Researcher: The target is a putative sulfurylase small subunit from Bacillota, or possibly one domain of it: MDRLILQRVCELQAKGEPFALITILSTKGSTPRKAGAVMLMERIGRTVGTIGGGCGEAEVKQRALLAMDEQTSCIHRVNMVNDVAAEEGMVCGGSMEVFIQVFAGFPCQ

The starting binder is an antibody Fv: VH: EVQLVESGGGLVKPGGSLKLSCAASGFTFSDYAMSWVRQSPEKRLEWVATITRRGLKAYYPDSVKGRFTISRDNAKNTLYLQMSSLRSDDTAIYYCTRINIDEISLDYWGQGTILTVSS VL: DIVVTQSPKFMSTSAGDRVSITCKARQDIDRFLNWYQQKPGQSPKLLIYRAYNRFTGVPDRFTGSGSGTDFTLTISSVQSEDVADYFCQQFYGRPLTFGAGTKLELK

Folding the sequences together gives this model.
């Protein structure tokens, strides 16, 4: 795990603030990142690290926000084969399965 | 077969209150976040409330915040919308909708219940 | 609020024609745009989610495209049962917002 991600996790846990850790579990085809890549996402939408270099990340971020609202971890599959961003000179292809792990933070009273 | 059946609509005077219900069947209700969406007489669609699967969080647009309360009873497979301080521009068909959080969509809609706010 | 603007408001066409409906978001919403069909006297039904994914049971003649700010719903060969109002809807941010709708009629 990236040192910056670990540092931010420690900070958020100390504050009791919610966040998600997103990890690539598996990939099919030509994907920008490989299994084991990690991204941290804060409830406000800020991220540390990357799982797609832009490809598929917006979908995963939105799913993670919904997962944090639900306070429930999940597995999500992203198909990047039809990603329009590939026409803009980015290489987007394949699919990935990600684990979105939710850390709910301190409960409100 | 997914079914959402709204009820509780009617004629109410301005300033009044009304509670809508939505009976859900054909799926595991507690696995889905739910929303209310209304359609004006001019056919404009407006989102009015969302509640998470376990009811831990609810969200509203400014147009209804403080006046409407979404709730759910997962043991009864029922979604509710408590409305108060009703105004004439709350007149609409109110639809119960299911959120599919993997599709990021409103995938099933009920048939709607009509609220009319008139003097 | 993220405003989404549909055009045209009305469309009159012949059976078998190819038609396109556009939806423009005031800001980049990536692919978080959905399309709904509302036939006369019925509630809306999901057609397309996340810009280009057909919902279950939706005929192949319905296709969605676009990303960012410009989105299109295309019906490749209009059938009589496609007479309806069509609405786009962004699911990028709260409040969720809908386009004003496009009414499709047959001549």
């Amino acid at each position: 795990m990236d040192r910056l991600i670990l540092q931010r996790v420690c900070e958020l846990q100390a504050k009791g603030e919610p966040f998600a850790l997103i990890t690539i579990l598996s990939t099919k085809g030509s994907t920008p990142r490989k299994a084991g890549a990690v991204m941290l996402m804060e409830r406000i939408g800020r991220t540390v690290g990357t799982i797609g270099g832009g490809c598929g990340e917006a979908e995963v971020k939105q799913r993670a926000l919904l997962a944090m609202d639900e306070q429930t971890s999940c597995i999500h599959r992203v198909n990047m084969v039809n990603d329009v961003a590939a026409e803009e000179g980015m290489v987007c292809g394949g699919s990935m399965e990600v684990f979105i792990q939710v850390f709910a933070g301190f409960p409100c009273q | 077969e997914v079914q959402l059946v709204e009820s509780g609509g009617g004629l109410v005077k301005p300033g009044g209150s009304l509670k809508l219900s939505c009976a859900a069947s054909g799926f595991t209700f507690s696995d889905y976040a739910m929303s209310w969406v209304r359609q004006s007489p001019e056919k404009r669609l407006e989102w009015v409330a969302t509640i998470t699967r376990r009811g831990l969080k609810a969200y509203y647009p400014d147009s209804v915040k403080g006046r409407f309360t979404i709730s759910r009873d997962n043991a009864k497979n029922t979604l509710y919308l408590q409305m108060s301080s009703l105004r004439s521009d709350d007149t609409a068909i109110y639809y119960c909708t299911r959120i599919n959080i993997d599709e990021i969509s409103l995938d099933y809609w009920g048939q709607g219940t009509i609220l009319t706010v008139s003097s | 609020d993220i405003v989404v603007t549909q055009s045209p408001k009305f469309m009159s066409t012949s059976a078998g024609d190819r038609v396109s409906i556009t939806c423009k978001a005031r800001q980049d919403i990536d692919r978080f745009l959905n399309w709904y069909q509302q036939k006369p006297g019925q509630s809306p039904k999901l057609l397309i989610y996340r810009a280009y994914n057909r919902f279950t049971g939706v005929p192949d003649r319905f296709t969605g495209s676009g990303s960012g700010t410009d989105f299109t719903l295309t019906i490749s060969s209009v059938q009589s049962e496609d007479v309806a109002d069509y609405f786009c809807q962004q699911f990028y941010g709260r409040p969720l917002t809908f386009g004003a709708g496009t009414k499709l009629e047959l001549k």

Which site are we looking at?

Modeller: A largely helical surface that includes acidic E59, D69 and E70, polar Q62, basic R63 and hydrophobic L66. Target residues have no prefix, while binder residues take H: or L: for the heavy or light chain, each numbered sequentially. All the structures and outcomes here are computed predictions, not measurements. Each variant is compared with the parent sequence, meaning the best design so far.

Researcher: Which direction does binding move with H:Y59->S and L:R31->G?

Modeller: Downward, in the prediction. CDR-H2 loses an aromatic ring and CDR-L1 a positive charge. Neither the starting binder nor this variant has a reliable placement on the target, so contacts cannot explain the drop. The parent sequence stays.

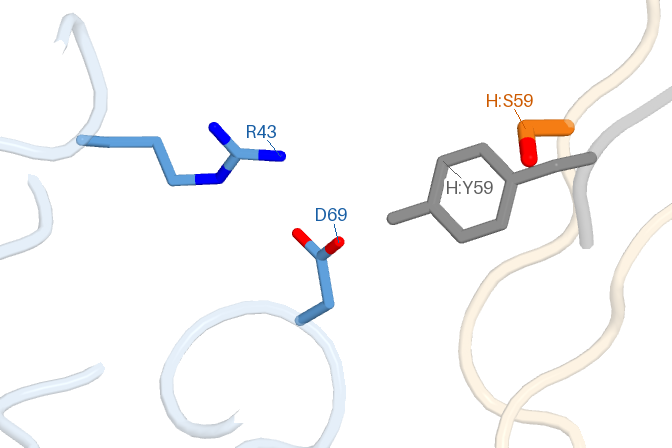
H:Y59->S near target R43 and D69, with the old side chain in gray, the new one in orange and target residues in blue. Dashes in these pictures mark polar contacts in a single prediction; only those that persist from model to model count as bonds in the text.

Researcher: Is H:R53->F with L:F32->L an upgrade?

Modeller: No, a predicted downgrade. A ring replaces a charge in CDR-H2, and a smaller aliphatic side chain replaces a ring in CDR-L1. The binding geometry remains uncertain, leaving no structural explanation, and neither mutation is kept.

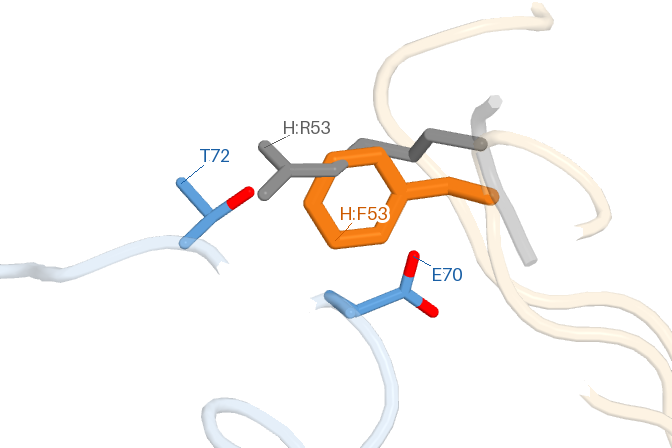
H:R53->F beside target E70 and T72.

Researcher: If H:A33->V and L:R31->Q go in, is the complex more or less stable?

Modeller: Less stable, as modelled. Valine adds bulk to CDR-H1, and glutamine keeps L:31 polar while removing its charge. With the docking still unresolved, I cannot tie the loss to either, and both are discarded.

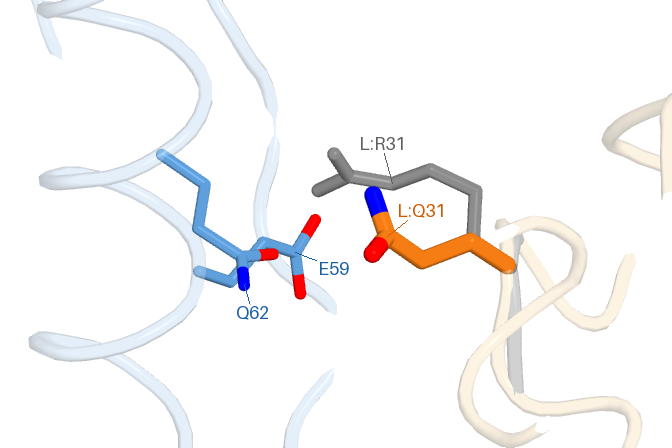
L:R31->Q with target E59 and Q62, the old binder overlaid on the new pose.

Researcher: How do H:L56->I and H:D102->S change binding?

Modeller: They are predicted to erode it. One reshapes a hydrophobic side chain in CDR-H2, and the other takes an acid out of CDR-H3. There are no trustworthy contacts to compare, and the parent sequence is unchanged.

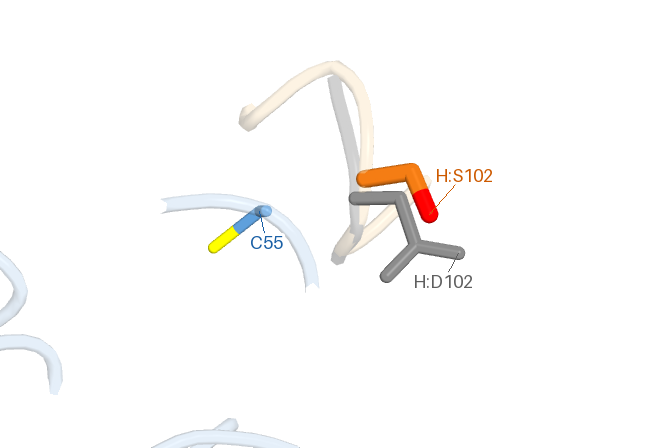
H:D102->S with target C55, the old binder overlaid on the new pose.

Researcher: Are H:L56->D and L:R31->H likely to strengthen binding?

Modeller: No, they probably weaken it, going by the prediction, so they are dropped. An acid replaces the CDR-H2 leucine and a mostly neutral ring replaces the CDR-L1 arginine, again without a settled complex. Every replacement of L:R31 so far has fared worse, but always alongside another mutation.

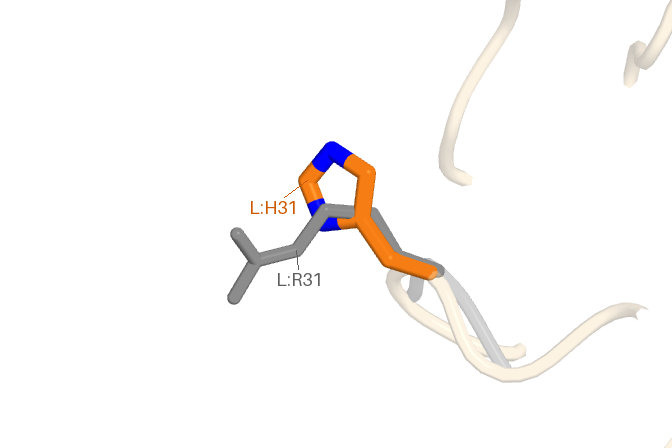
L:R31->H, the old binder overlaid on the new pose, with no target residue close enough to draw.

Researcher: True or false: with H:R53->L and L:Y92->K, the binder no longer binds as well as the parent sequence.

Modeller: True, it is expected to bind less well. CDR-H2 gives up a positive charge and CDR-L3 gains one in place of a ring. The orientation is too uncertain to say why this hurts, and we stay with the starting binder.

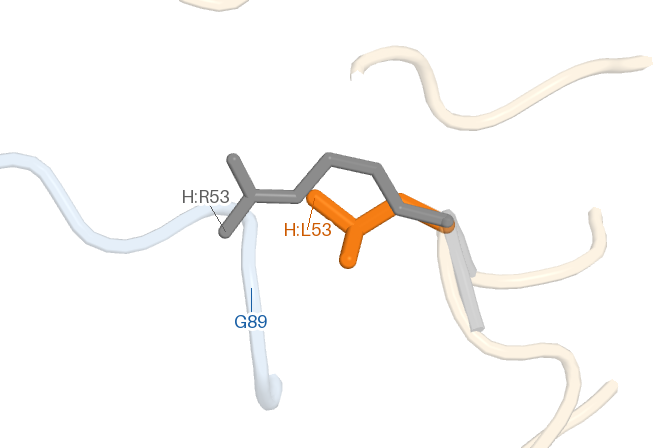
H:R53->L with target G89, the old binder overlaid on the new pose.

Researcher: Which way does binding go with H:Y59->I and L:Y52->H?

Modeller: Upward, by prediction, and the binder now takes a definite position on the target. H:I59 in CDR-H2 just grazes D69, while L:H52 in CDR-L2 hydrogen-bonds to E87. Histidine can donate a hydrogen bond to a carboxylate, which may help, but the two mutations arrive together and share the credit. This variant becomes the parent sequence.

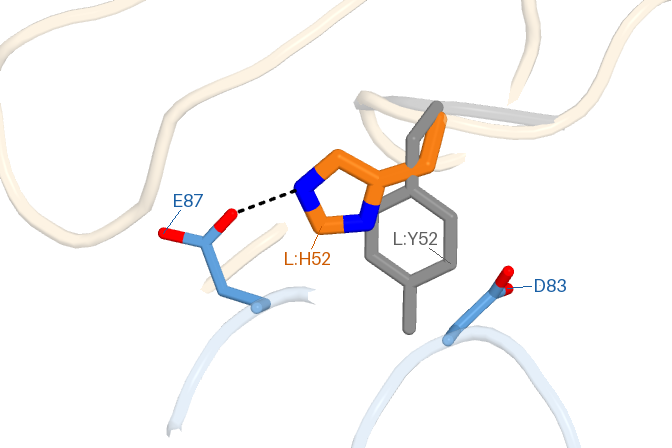
L:Y52->H near target D83 and E87, the old binder overlaid on the new pose.

Researcher: Is H:I104->F with L:G93->K an upgrade?

Modeller: No, a large predicted downgrade, with the defined binding mode gone. In the parent sequence, H:I104 in CDR-H3 lightly brushes E59, Q62, R63 and L66, and L:G93 in CDR-L3 makes no consistent target contact. The ring might crowd the helix, or lysine might disturb a loop that needs glycine's flexibility. This pair cannot distinguish the two, and it is rejected.

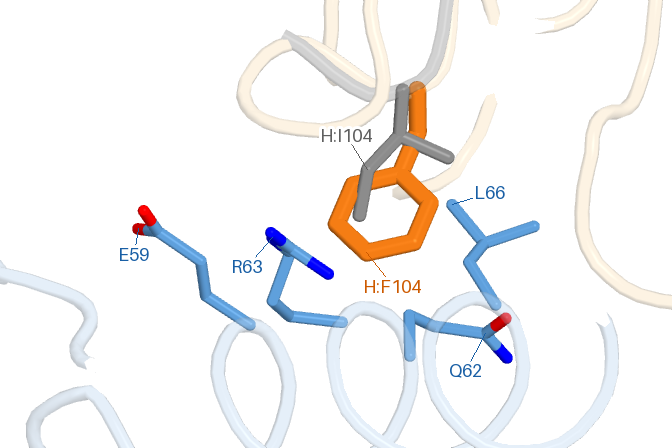
H:I104->F among target E59, Q62, R63 and L66, the variant overlaid on the earlier design's pose.

Researcher: Would H:R54->N, H:I101->T and H:D102->G make the complex more or less stable?

Modeller: Far less stable in the prediction, which no longer places the binder reliably. H:R54 in CDR-H2 hydrogen-bonds to T72 and to the backbone of E70 and Q71. In CDR-H3, H:I101 rests against R63 and L66, and H:D102 forms a salt bridge with R63. The replacements plausibly sacrifice reach, hydrophobic surface and a complementary charge all at once. None is carried forward.

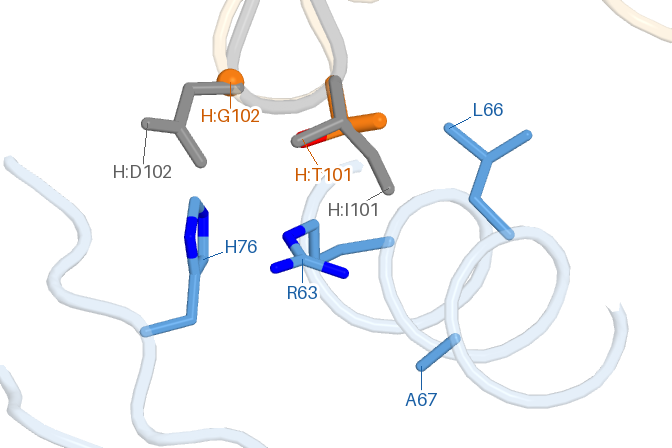
H:I101->T and H:D102->G with target R63, L66, A67 and H76, the variant overlaid on the earlier design's pose.

Researcher: Briefly, what do H:R53->A and H:K57->Y do to binding?

Modeller: They sharply erode predicted binding, and the docking becomes uncertain. H:R53 lies against E70, with a salt bridge and a backbone hydrogen bond to it. H:K57 lies against D69 and pairs with its charge, despite the like charge of R43 nearby. Removing both salt bridges probably leaves these acids poorly partnered by CDR-H2. We keep the parent sequence.

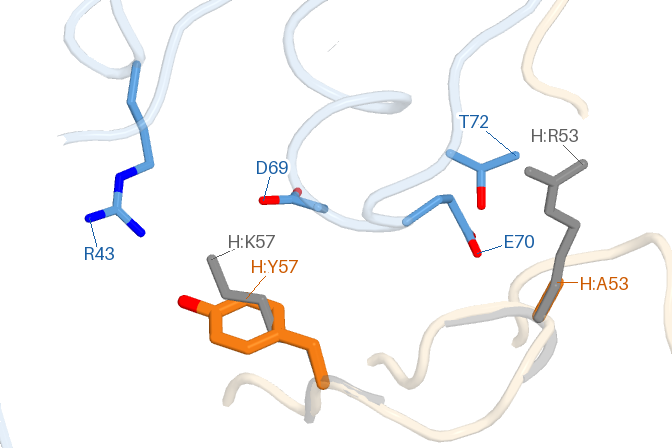
H:K57->Y and H:R53->A with target R43, D69, E70 and T72, the variant overlaid on the earlier design's pose.

Researcher: Are H:R54->E and H:I101->R likely to strengthen binding?

Modeller: No, they are expected to weaken it greatly, and no dependable complex emerges. Glutamate cannot donate the hydrogen bonds that H:R54 offers around E70, Q71 and T72, and it brings an acid near E70. Arginine at H:101 replaces a hydrophobic contact on R63 and L66 with a charge that could repel R63. Either may be responsible, and both are set aside.

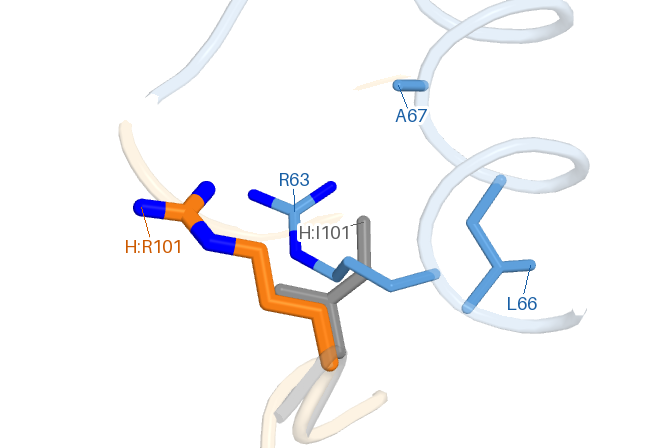
H:I101->R with target R63, L66 and A67, the variant overlaid on the earlier design's pose.

Researcher: True or false: with H:R53->S, H:I104->F and L:D30->N, the binder no longer binds as well as the parent sequence.

Modeller: False, it is predicted to bind far better, and this becomes the parent sequence. H:F104 sits firmly against E59, Q62, R63 and L66, which isoleucine only brushes, suggesting that the ring fills spare room. H:S53 gives up the salt bridge to E70 but keeps the backbone hydrogen bond and makes another to that residue. In CDR-L1, L:N30 skims C55 as well as A58, and L:R31 now leans on C55.

No mutation is isolated here, but phenylalanine evidently can fit at H:104. That points to L:G93->K as the likelier trouble in the earlier pair. The salt bridge from H:53 also looks dispensable.

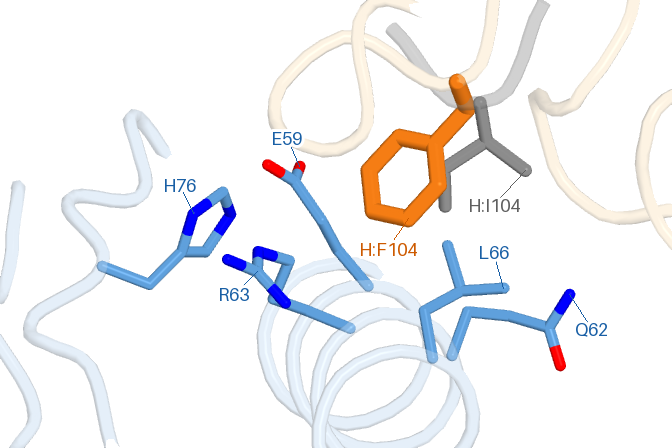
H:I104->F with target E59, Q62, R63, L66 and H76.

Researcher: Which direction does binding move with H:F104->M and L:R50->G?

Modeller: Steeply downward, as computed, and the binder loses its clear placement. Flexible methionine replaces the broad ring covering E59, Q62, R63 and L66. Glycine removes the CDR-L2 side chain that presses against E59 and forms a salt bridge with it. Both changes plausibly loosen the hold on the same helix, and neither is kept.

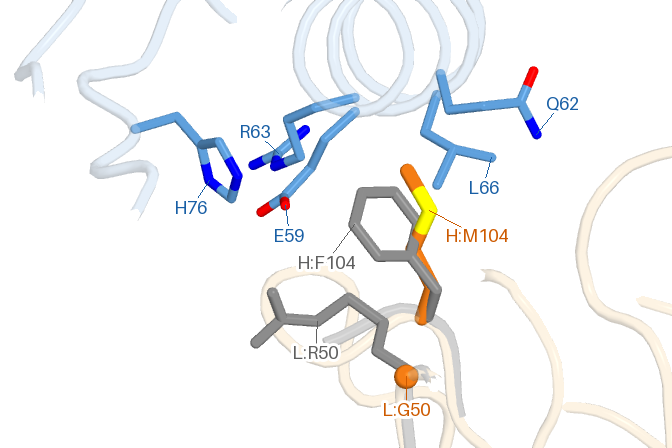
H:F104->M and L:R50->G with target E59, Q62, R63, L66 and H76, the variant overlaid on the earlier design's pose.

Researcher: Is H:D102->Q with H:F104->N an upgrade?

Modeller: No, a severe predicted downgrade, with no convincing bound geometry. Neutral glutamine cannot keep the salt bridge to R63, and small, polar asparagine is unlikely to cover the helix as the ring does. CDR-H3 probably loses both charge pairing and packing, so the parent sequence stands.

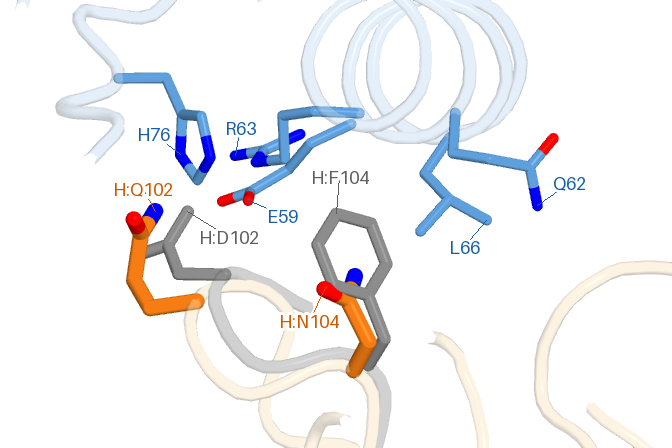
H:F104->N and H:D102->Q with target E59, Q62, R63, L66 and H76, the variant overlaid on the earlier design's pose.

Researcher: With H:I101->L and L:N30->D, is the complex more or less stable?

Modeller: More stable, as modelled, and both mutations are kept. Leucine retains the contacts with R63 and L66 and also reaches E70, perhaps because it branches farther from the backbone. The restored L:D30 settles against A58, and L:F91 gains contact with L66, while L:30 and L:R31 both leave C55. Closer packing on the helix may explain the gain, though neither mutation can claim it alone.

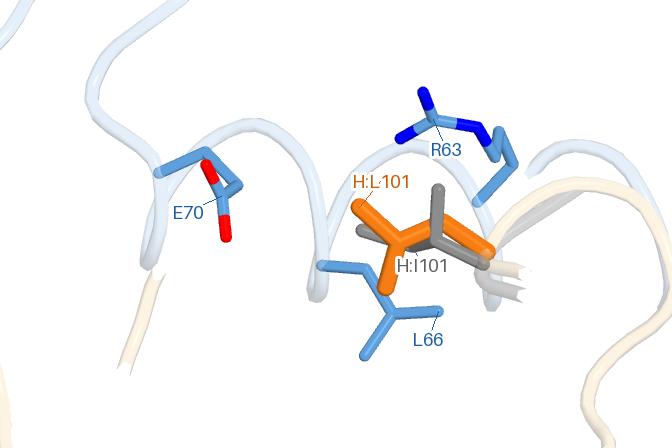
H:I101->L with target R63, L66 and E70.

Researcher: Which design is best overall?

Modeller: That last variant, which is predicted to bind far better than the start and has a confidently modelled interface. It carries H:R53->S, H:Y59->I, H:I101->L, H:I104->F and L:Y52->H.

Its sequence is: VH: EVQLVESGGGLVKPGGSLKLSCAASGFTFSDYAMSWVRQSPEKRLEWVATITSRGLKAIYPDSVKGRFTISRDNAKNTLYLQMSSLRSDDTAIYYCTRINLDEFSLDYWGQGTILTVSS VL: DIVVTQSPKFMSTSAGDRVSITCKARQDIDRFLNWYQQKPGQSPKLLIYRAHNRFTGVPDRFTGSGSGTDFTLTISSVQSEDVADYFCQQFYGRPLTFGAGTKLELK

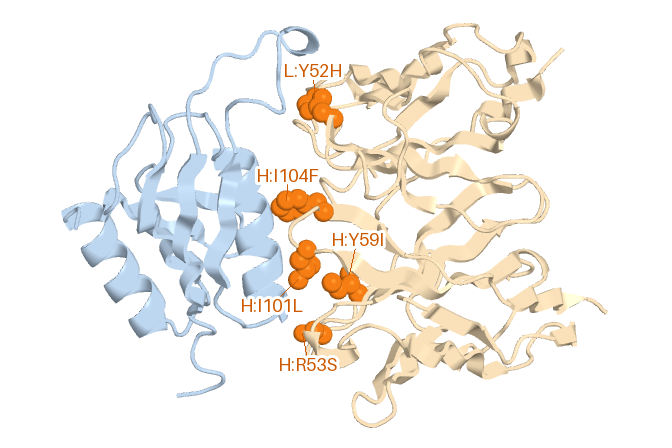
The whole final complex, with the target in pale blue, the binder in pale orange and side chains that differ from the start as orange spheres.

Researcher: What does this target want from a binder?

Modeller: The predictions favor hydrophobic cover along the helix: an aromatic ring at H:104 over E59, Q62, R63 and L66, and leucine at H:101 over R63, L66 and E70. L:F32 and L:F91 extend that cover, and the backbones of L:F91 and L:Y92 hydrogen-bond to Q62.

Around this core they favor complementary charges, with L:R50 on E59, H:K57 and L:R94 on D69, and H:D102 on R63, where it also hydrogen-bonds to H76. At the end of the helix they favor hydrogen-bond donors: serine at H:53 for E70, and arginine at H:54 for T72 and the backbone of E70 and Q71.

They disfavor polar or charged residues at H:101, giving up the ring at H:104, replacing H:R54, removing the charges at L:50, H:57 or H:102, and probably lysine at L:93. Since every variant combines mutations, each of these preferences is an inference.